# Designing a Binder for an Anti-Anti-Sigma Factor

How do you hold a surface that is oily in one place and strongly charged in the next? The target is an anti-anti-sigma factor from Thermomonosporaceae. Its site mixes greasy residues (Val86, Met121, Ile122, Trp124) with positively charged ones (Arg90, Lys94, Arg97, Arg117), and the acid Asp85 sits at one edge. A binder has to decide, position by position, whether to offer oil or charge.

Target sequence: MTVWRITDGEGGLDSGARAAAPRYDIVEHDTALLRIAAASASPRLQMSGEIDVSNAPDVGNALHAAQARMPGDLHVDLTAVEFVDVAGLRAFTKAARDLDEHGRLLVLHAVSPHIDRLFAMIGWHTSPGLQIHCRPRR

The binder is a small protein of 88 residues. Its helix 1 and helix 2 supply most of the contacts, and helix 3 adds a few.

Starting binder sequence: HEEEEEEESEEELEEEIEEFIREMKRIAERHPELFLEILEEFVESTKGNPERKSTFLRLLDLFSEEKIELPPVFARRIEELVRELKAQ

Predicted starting complex, target first:
């Protein structure tokens, strides 16, 4: 039987497809609300879902683990993050401060306009060590 | 619809502020130690930044209208932080 992607235990070569997405091969957190994955080969994380007070500590822990694992600026893909509350924003700014103390940056990619406005409203977009790349407005 | 877009933007901003205040109230009621840590970080972040200080003072005024019951030790620390901020 040819293995289908749905039954993909043996999808063969592109089961590395997880490995493509896959470059995020460390699962730091995986709940219905929030998934956090990190790359073992580069200082990158990917997050999807919603970040709030209930999981902000897990965000902080994942950032800390990635920081300790790899040198260089830390990059977080937020394409699939729809909501972040102030506790979540704080987890990012604390990680950025820690990185800044070692001459490193926390770089947030694909930040939604909503989240960008929250950072700006409370003045945390200029936090030491933090760089925000937002999606285009429209 | 330029006026319509401008009004929607202002209404959207007001909703974001109201949502932020509700989130801070929820944190203060359920996680008073975290709330205090957040406030201390806000005060620290205003040093040397008059615009951020002005913004935070405005948010504090809105927050104080919420009538939140806090344990006395936290209420006193918040009062100290407000005085510290205004003395900057």
């Amino acid at each position: 039987m040819t293995v289908w992607r749905i039954t993909d235990g043996e999808g063969g070569l592109d089961s590395g497809a997880r490995a493509a997405a896959p470059r995020y091969d460390i699962v730091e957190h995986d709940t219905a609300l929030l998934r956090i994955a990190a790359a073992s080969a580069s200082p990158r994380l990917q997050m999807s879902g919603e970040i709030d007070v209930s999981n902000a500590p897990d965000v902080g822990n994942a950032l800390h683990a990635a920081q300790a694992r790899m040198p260089g600026d830390l990059h977080v893909d937020l394409t699939a993050v729809e909501f972040v509350d102030v506790a979540g924003l704080r987890a990012f700014t604390k990680a950025a401060r820690d990185l800044d103390e070692h001459g490193r940056l926390l770089v947030l990619h694909a930040v939604s306009p909503h989240i960008d406005r929250l950072f700006a409203m409370i003045g945390w977009h200029t936090s030491p060590g933090l760089q925000i790349h937002c999606r285009p407005r429209r | 619809h330029e006026e319509e877009e401008e009004e929607e933007s202002e209404e959207e901003l007001e909703e974001e502020i109201e949502e932020f205040i509700r989130e801070m109230k929820r944190i203060a009621e359920r996680h008073p130690e975290l709330f205090l840590e957040i406030l201390e970080e806000f005060v620290e972040s205003t040093k040397g930044n008059p615009e951020r200080k002005s913004t935070f003072l405005r948010l504090l005024d809105l927050f104080s209208e919420e009538k939140i019951e806090l344990p006395p030790v936290f209420a006193r620390r918040i009062e100290e932080l407000v005085r510290e901020l205004k003395a900057q």

Every structure and every binding result below is calculated, not measured in a laboratory. In each round, one or two swaps are made in the parent, the best design so far.

## 1. E23V and E37D

Hey, E23V together with E37D: good idea or bad idea for binding? In the parent, the binder's Glu23, on helix 1, rests against the target's Asp85. Its Glu37, on helix 2, forms a salt bridge with the target's Arg90.

Bad idea: predicted binding drops sharply, and the parent stays. The model no longer places either new side chain reliably. Aspartate keeps the charge but is shorter than glutamate, so it may reach Arg90 less well. The two swaps can't be separated here.

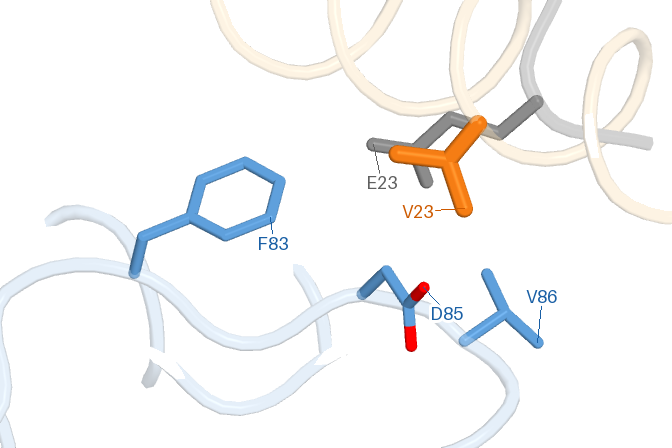
E23V on the binder, with the old side chain in gray, the new one in orange and the target's Phe83, Asp85 and Val86 in blue. In every panel, a dashed line is a polar contact in that particular model; the description keeps to bonds found in a majority of the models.

## 2. E19V and S64G

Which way does the affinity move with E19V and S64G? The binder's Glu19, on helix 1, makes only marginal contact with the target's Phe83 and His114. Ser64, on helix 3, has no steady contact with the target.

Nowhere much: predicted affinity is about the same, so the parent stays. Val19 now rests against His114, while Gly64 still touches nothing steadily. Neither original side chain was doing much at the interface, which probably explains the small effect.

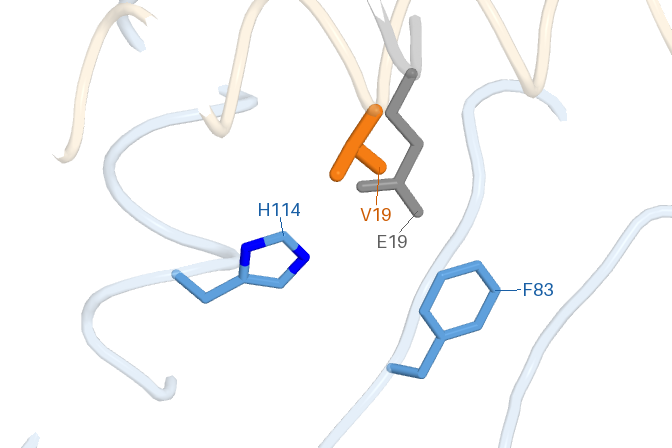
E19V on the binder, beside the target's Phe83 and His114.

## 3. E16D and E23I

Is the variant with E16D and E23I worth pursuing? The binder's Glu16, on helix 1, hydrogen-bonds to the target's His114 and both packs against and salt-bridges Arg117. Glu23 lies against Asp85, as before.

No, it is predicted to bind far worse, and the parent stays. Neither new residue has a trustworthy position in the model. Asp16 is still an acid, but a shorter one, and may not keep hold of both partners. How much Ile23 contributes to the loss is unknown.

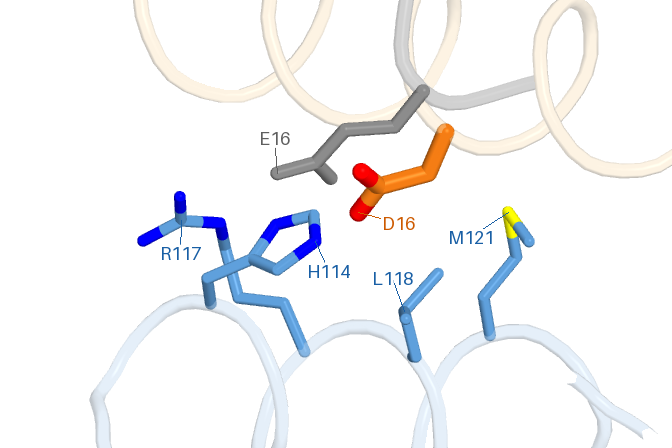
E16D, laid onto the earlier design's pose, near the target's His114, Arg117, Leu118 and Met121.

## 4. L34F and E37W

Should the variant with L34F and E37W be considered a downgrade from the parent? Both positions are on the binder's helix 2 and both meet the target's Arg90: Leu34 by packing, Glu37 through its salt bridge.

Yes, a large downgrade by prediction, and the parent stays. The modelled interface gives no dependable location for either aromatic ring. One likely cost is that tryptophan carries no charge to pair with Arg90, though Phe34 may share the blame.

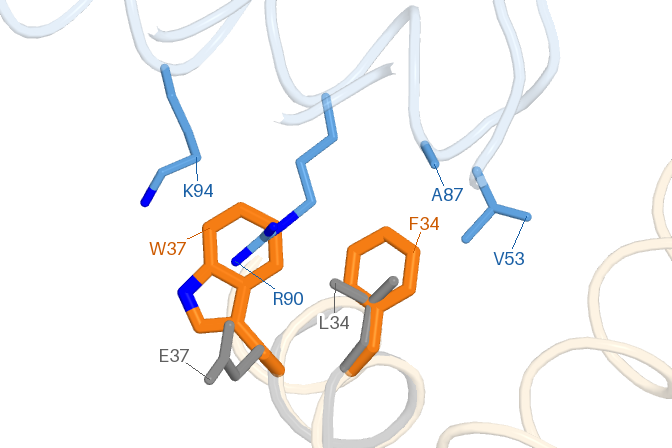
L34F and E37W, laid onto the earlier design's pose, near the target's Val53, Ala87, Arg90 and Lys94.

## 5. E16G and E41D

How does a variant with E16G and E41D stack up against the parent? Glu16 still engages the target's His114 and Arg117. Glu41, on the binder's helix 2, packs against Arg90 and forms a salt bridge with it.

Behind it: binding is predicted to be worse, and the parent stays. The model can't settle on contacts for either replacement. Glycine has no side chain to offer His114 or Arg117, which probably hurts, while the shorter acid at 41 may add to the loss.

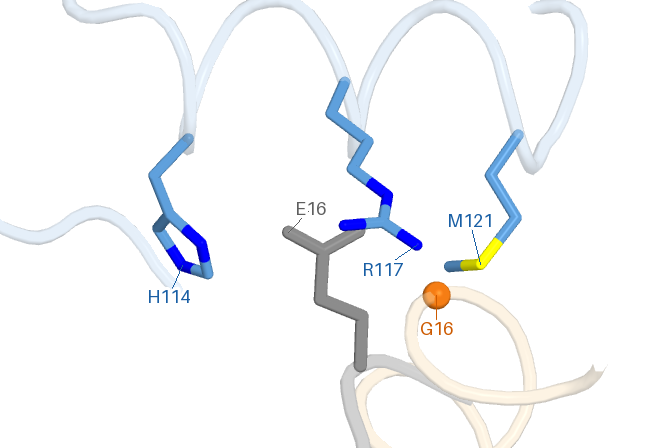
E16G on the binder, facing the target's His114, Arg117 and Met121.

## 6. F20V and E23G

Do F20V and E23G improve, impair or maintain binding? The binder's Phe20, on helix 1, packs into the target's oily cluster of Val86, Met121 and Ile122. Glu23, further along the same helix, touches Asp85.

They likely impair it, and by a wide margin, so the parent stays. No firm contacts can be assigned to either new residue. Valine is still greasy but much smaller than phenylalanine, so it probably covers less of that cluster. The share due to Gly23 is unclear.

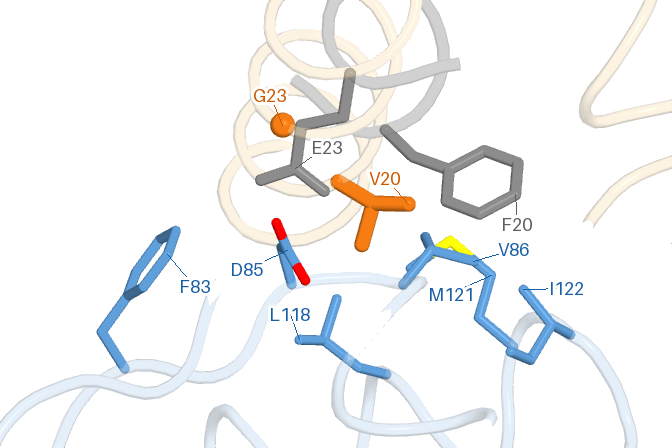
F20V and E23G, with the target's Phe83, Asp85, Val86, Leu118, Met121 and Ile122.

## 7. E16L

Now E16L by itself: good or bad for binding? It removes the acid that hydrogen-bonds to the target's His114 and salt-bridges Arg117, and puts an oily side chain in its place.

Good, and strongly so: predicted affinity rises by a large step, and this variant becomes the parent. Leu16 packs against His114, Arg117 and Leu118. The likely reason is that greasy contact is worth more here than the lost polar bonds.

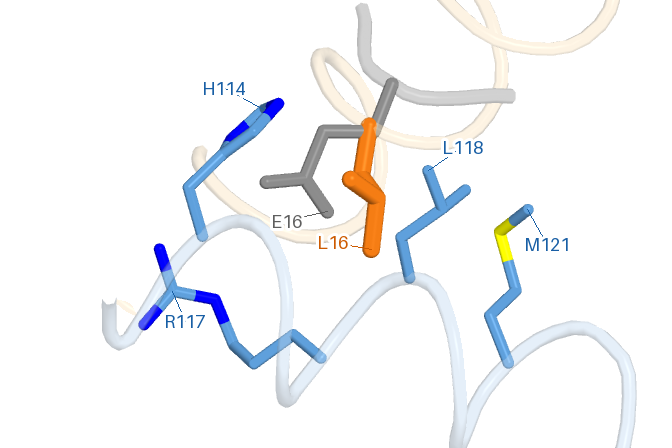
E16L on the binder, against the target's His114, Arg117, Leu118 and Met121.

## 8. F20E and F42S

In which direction do F20E and F42S push the affinity? Phe20 packs against the target's Val86, Met121 and Ile122. Phe42, on the binder's helix 2, covers Val86, Ile122 and Trp124.

Downward, and far, according to the model; the parent stays. Neither replacement finds a convincing place at the interface. Both swaps put a polar side chain where an aromatic one met oily residues, a plausible reason for the loss, though the pair doesn't show which matters more.

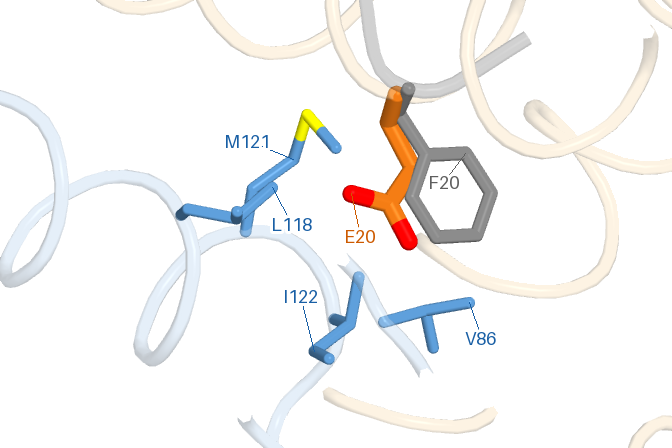
F20E, laid onto the earlier design's pose, near the target's Val86, Leu118, Met121 and Ile122.

## 9. E6P and E8F

Would you pursue E6P and E8F? Both sit in the loop at the start of the binder, and neither glutamate has a steady contact with the target.

Yes: binding is predicted to be better, and the variant becomes the parent. Pro6 now packs against the target's Ala120, and Phe8 against Arg117, Ala120 and Met121. Nearby, the backbone of Glu7 hydrogen-bonds to Arg117, and the side chain of Glu23 gains a hydrogen bond to the backbone of Val86. Leu13 loses its contact with Met121. New oily contact probably helps, but the two swaps share the credit.

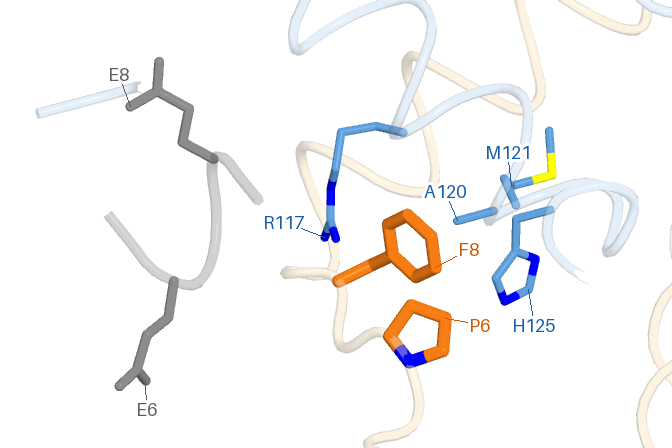
E6P and E8F, with the old binder laid onto the new pose, near the target's Arg117, Ala120, Met121 and His125.

## 10. E37W and E41W

Are E37W and E41W a step down from the parent? Glu37 salt-bridges the target's Arg90. Glu41 now pairs with both Arg90 and Lys94.

Yes, a steep one in the predictions, and the parent stays. The model finds no stable arrangement for the two tryptophans. Together they remove two negative charges facing a positive patch, which likely accounts for at least part of the fall.

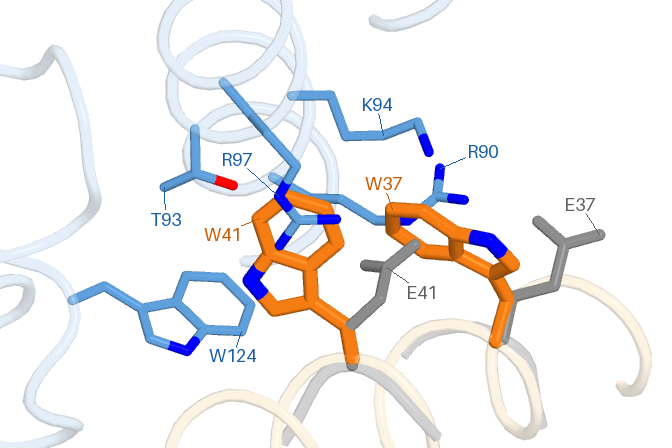
E37W and E41W, laid onto the earlier design's pose, near the target's Arg90, Thr93, Lys94, Arg97 and Trp124.

## 11. I17G

How does I17G compare with the parent? The binder's Ile17, on helix 1, packs against the target's Met121.

It falls behind: predicted binding is worse, and the parent stays. Gly17 hardly reaches Met121, and neighbouring Leu16 loses its contact with Leu118. Taking away an oily side chain beside an oily methionine is the probable cause.

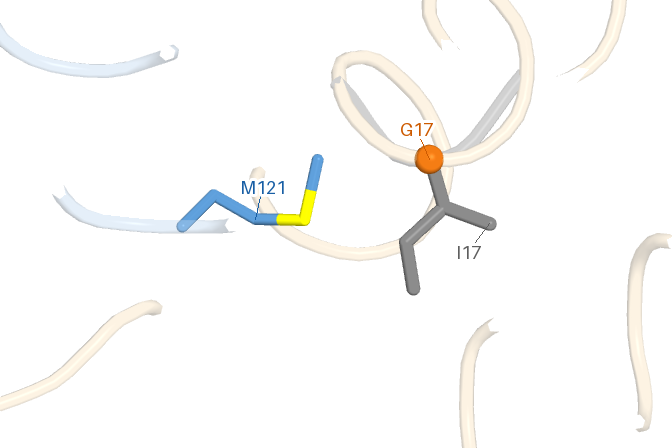
I17G on the binder, beside the target's Met121.

## 12. F8M and E37L

What would you estimate for F8M and E37L: a gain, a loss or no change? Phe8 packs against the target's Arg117, Ala120 and Met121, while Glu37 holds its salt bridge to Arg90.

A loss is likely, and the parent stays. Met8 keeps only Arg117, and Leu37 packs on Arg90 without pairing with its charge. Glu41 gains a salt bridge to Arg97, but the Glu7 backbone bond to Arg117 disappears, as do the packing of Glu19 on His114 and of Glu23 on Val86. The missing charge at 37 may matter, but the swaps came together.

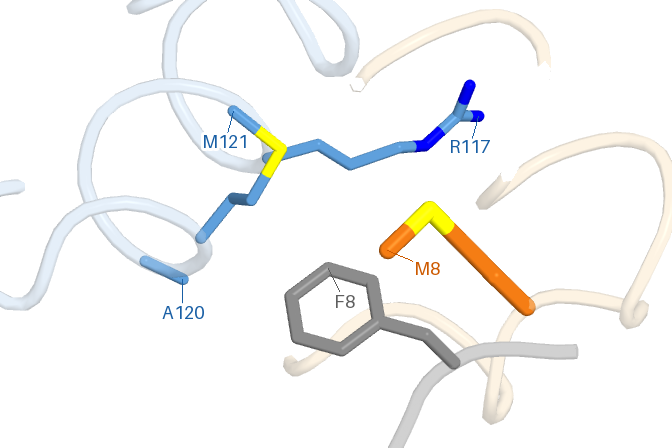
F8M on the binder, with the target's Arg117, Ala120 and Met121.

## 13. E23R and E41I

Are E23R and E41I a good move for binding? Glu23 packs against the target's Asp85 and Val86 and hydrogen-bonds to the backbone of Val86. Glu41 salt-bridges Arg90 and Lys94.

A bad one: a large drop is predicted, and the parent stays. Neither new side chain can be placed with confidence. Isoleucine can't pair with the target's positive charges, a likely part of the problem. Arg23 might have been expected to suit Asp85, so its role remains unclear.

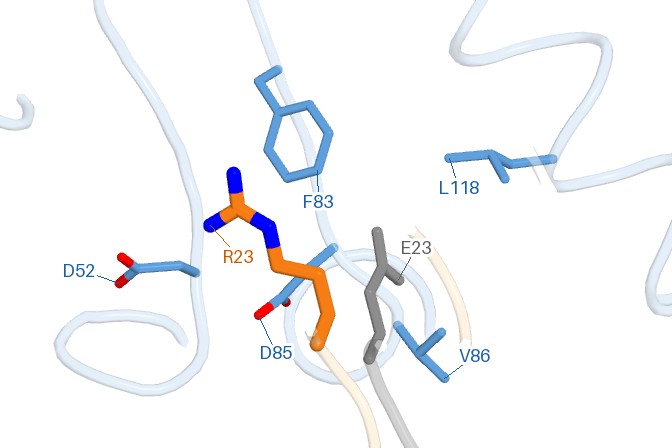
E23R on the binder, near the target's Asp52, Phe83, Asp85, Val86 and Leu118.

## 14. F8M and E19Y

Where does the affinity go with F8M and E19Y? Phe8 packs against Arg117, Ala120 and Met121 on the target. Glu19 packs against His114 and hydrogen-bonds to it.

It stays roughly put in the predictions, and so does the parent. Met8 again keeps only Arg117. Tyr19 still packs on His114, and its side chain hydrogen-bonds to the backbone of Val84. Ile27 gains contact with Val53, but Ile17 loses Met121, and Glu23 leaves Val86 and sits close to the like-charged Asp85. Gains and losses may roughly cancel.

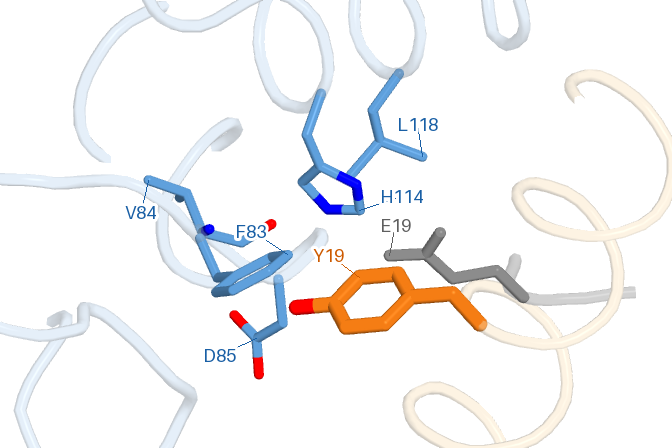
E19Y on the binder, near the target's Phe83, Val84, Asp85, His114 and Leu118.

## 15. E41R

Is E41R worth keeping? This single swap reverses the charge of the helix 2 residue that pairs with the target's Arg90 and Lys94.

No, it is predicted to bind far worse, and the parent stays. The modelled contacts of Arg41 are not reliable. Like charges repel, so a positive side chain facing this positive patch is probably the trouble.

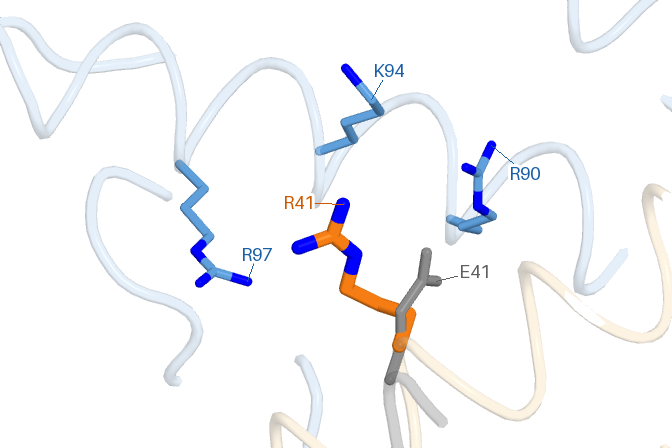
E41R on the binder, facing the target's Arg90, Lys94 and Arg97.

## 16. L34E and E37A

Do L34E and E37A amount to a downgrade? Leu34 packs against the target's Arg90, and Glu37 salt-bridges the same arginine. The swaps move the acid from one helix 2 position to the other.

No, an upgrade by prediction, and the variant becomes the parent. Glu34 now salt-bridges Arg90 and packs on Val53 and Ala87, while Ala37 packs on Arg90. Ile27 reaches Val53, Ile38 reaches Ala87, and Glu41 touches Thr93 but gives up its salt bridges to Arg90 and Lys94. The acid at 34 probably makes up for the one lost at 37, though neither swap is tested alone.

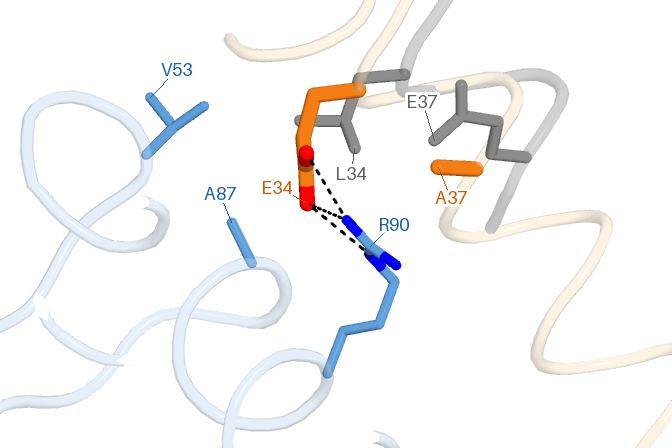
L34E and E37A, with the target's Val53, Ala87 and Arg90.

## 17. E41D and S45A

How do E41D and S45A measure up to the parent? Glu41 packs against the target's Arg90, Thr93 and Trp124 and salt-bridges Arg97. Ser45, also on helix 2, hydrogen-bonds to Trp124.

They fall short: binding is predicted to be worse, and the parent stays. Asp41 pairs with Arg90 instead of Arg97 and loses Thr93 and Trp124, while Ala45 has no steady contact. Arg26 gains a salt bridge to Asp85, but Arg52 loses its hydrogen bond to the backbone of Gly123. A shorter acid and a missing hydroxyl could each contribute.

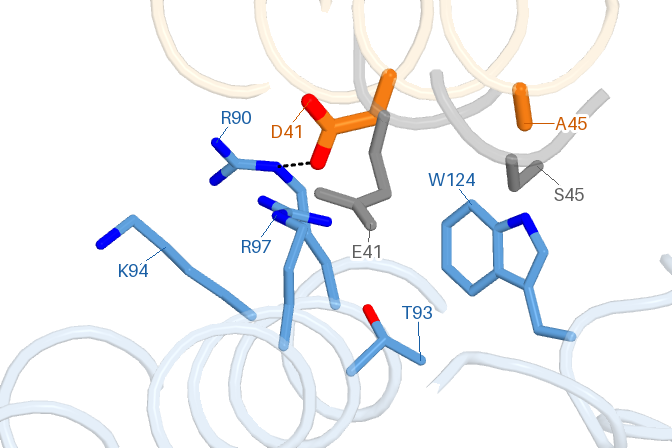
E41D and S45A, near the target's Arg90, Thr93, Lys94, Arg97 and Trp124.

## 18. F42L

Does F42L improve, impair or maintain binding? Phe42, on helix 2, packs against the target's Ile122 and Trp124.

It likely maintains it; the parent stays. Leu42 packs on the same two residues. Leu13 gains Met121, while Leu16 loses Leu118, Glu41 loses Thr93 and Ser45 loses its bond to Trp124. Leucine is also large and oily, which probably explains why so little changes.

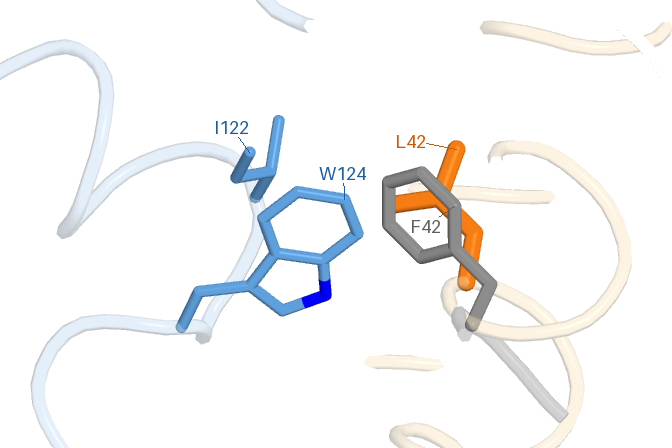
F42L on the binder, against the target's Ile122 and Trp124.

## What does this target want from a binder?

The best design carries E6P, E8F, E16L, L34E and E37A, and is predicted to bind far better than the starting one.

Final binder sequence: HEEEEPEFSEEELEELIEEFIREMKRIAERHPEEFLAILEEFVESTKGNPERKSTFLRLLDLFSEEKIELPPVFARRIEELVRELKAQ

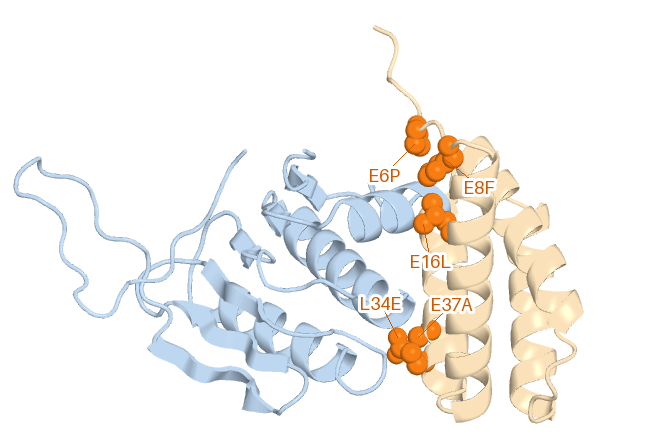
The whole final complex, with the target in pale blue, the binder in pale orange and the side chains that differ from the start as orange spheres.

On helix 1, the predictions favor oil against the target's greasy residues. Leucine at 16 is the clearest gain, since it was swapped alone; aspartate and glycine there appear only in losing pairs. Position 17 needs more than glycine. Phenylalanine at 20 looks worth keeping, although valine and glutamate were each tried alongside another swap. In the opening loop, proline at 6 and phenylalanine at 8 help as a pair; methionine at 8 gives mixed results in company.

On helix 2, the predictions favor negative charge facing the arginines. Position 41 wants glutamate: arginine fails there on its own, and aspartate, tryptophan and isoleucine all fail in pairs. An acid at 34 with alanine at 37 works better than leucine with glutamate. Position 42 accepts phenylalanine or leucine, while serine appears only in a losing pair.

Keep glutamate at 23, where every replacement tried sits in a much weaker pair, though the contacts don't explain why. Position 19 seems tolerant. Above all, avoid positive charge facing Arg90 and its neighbours, and avoid trimming the oily side chains that cover Met121.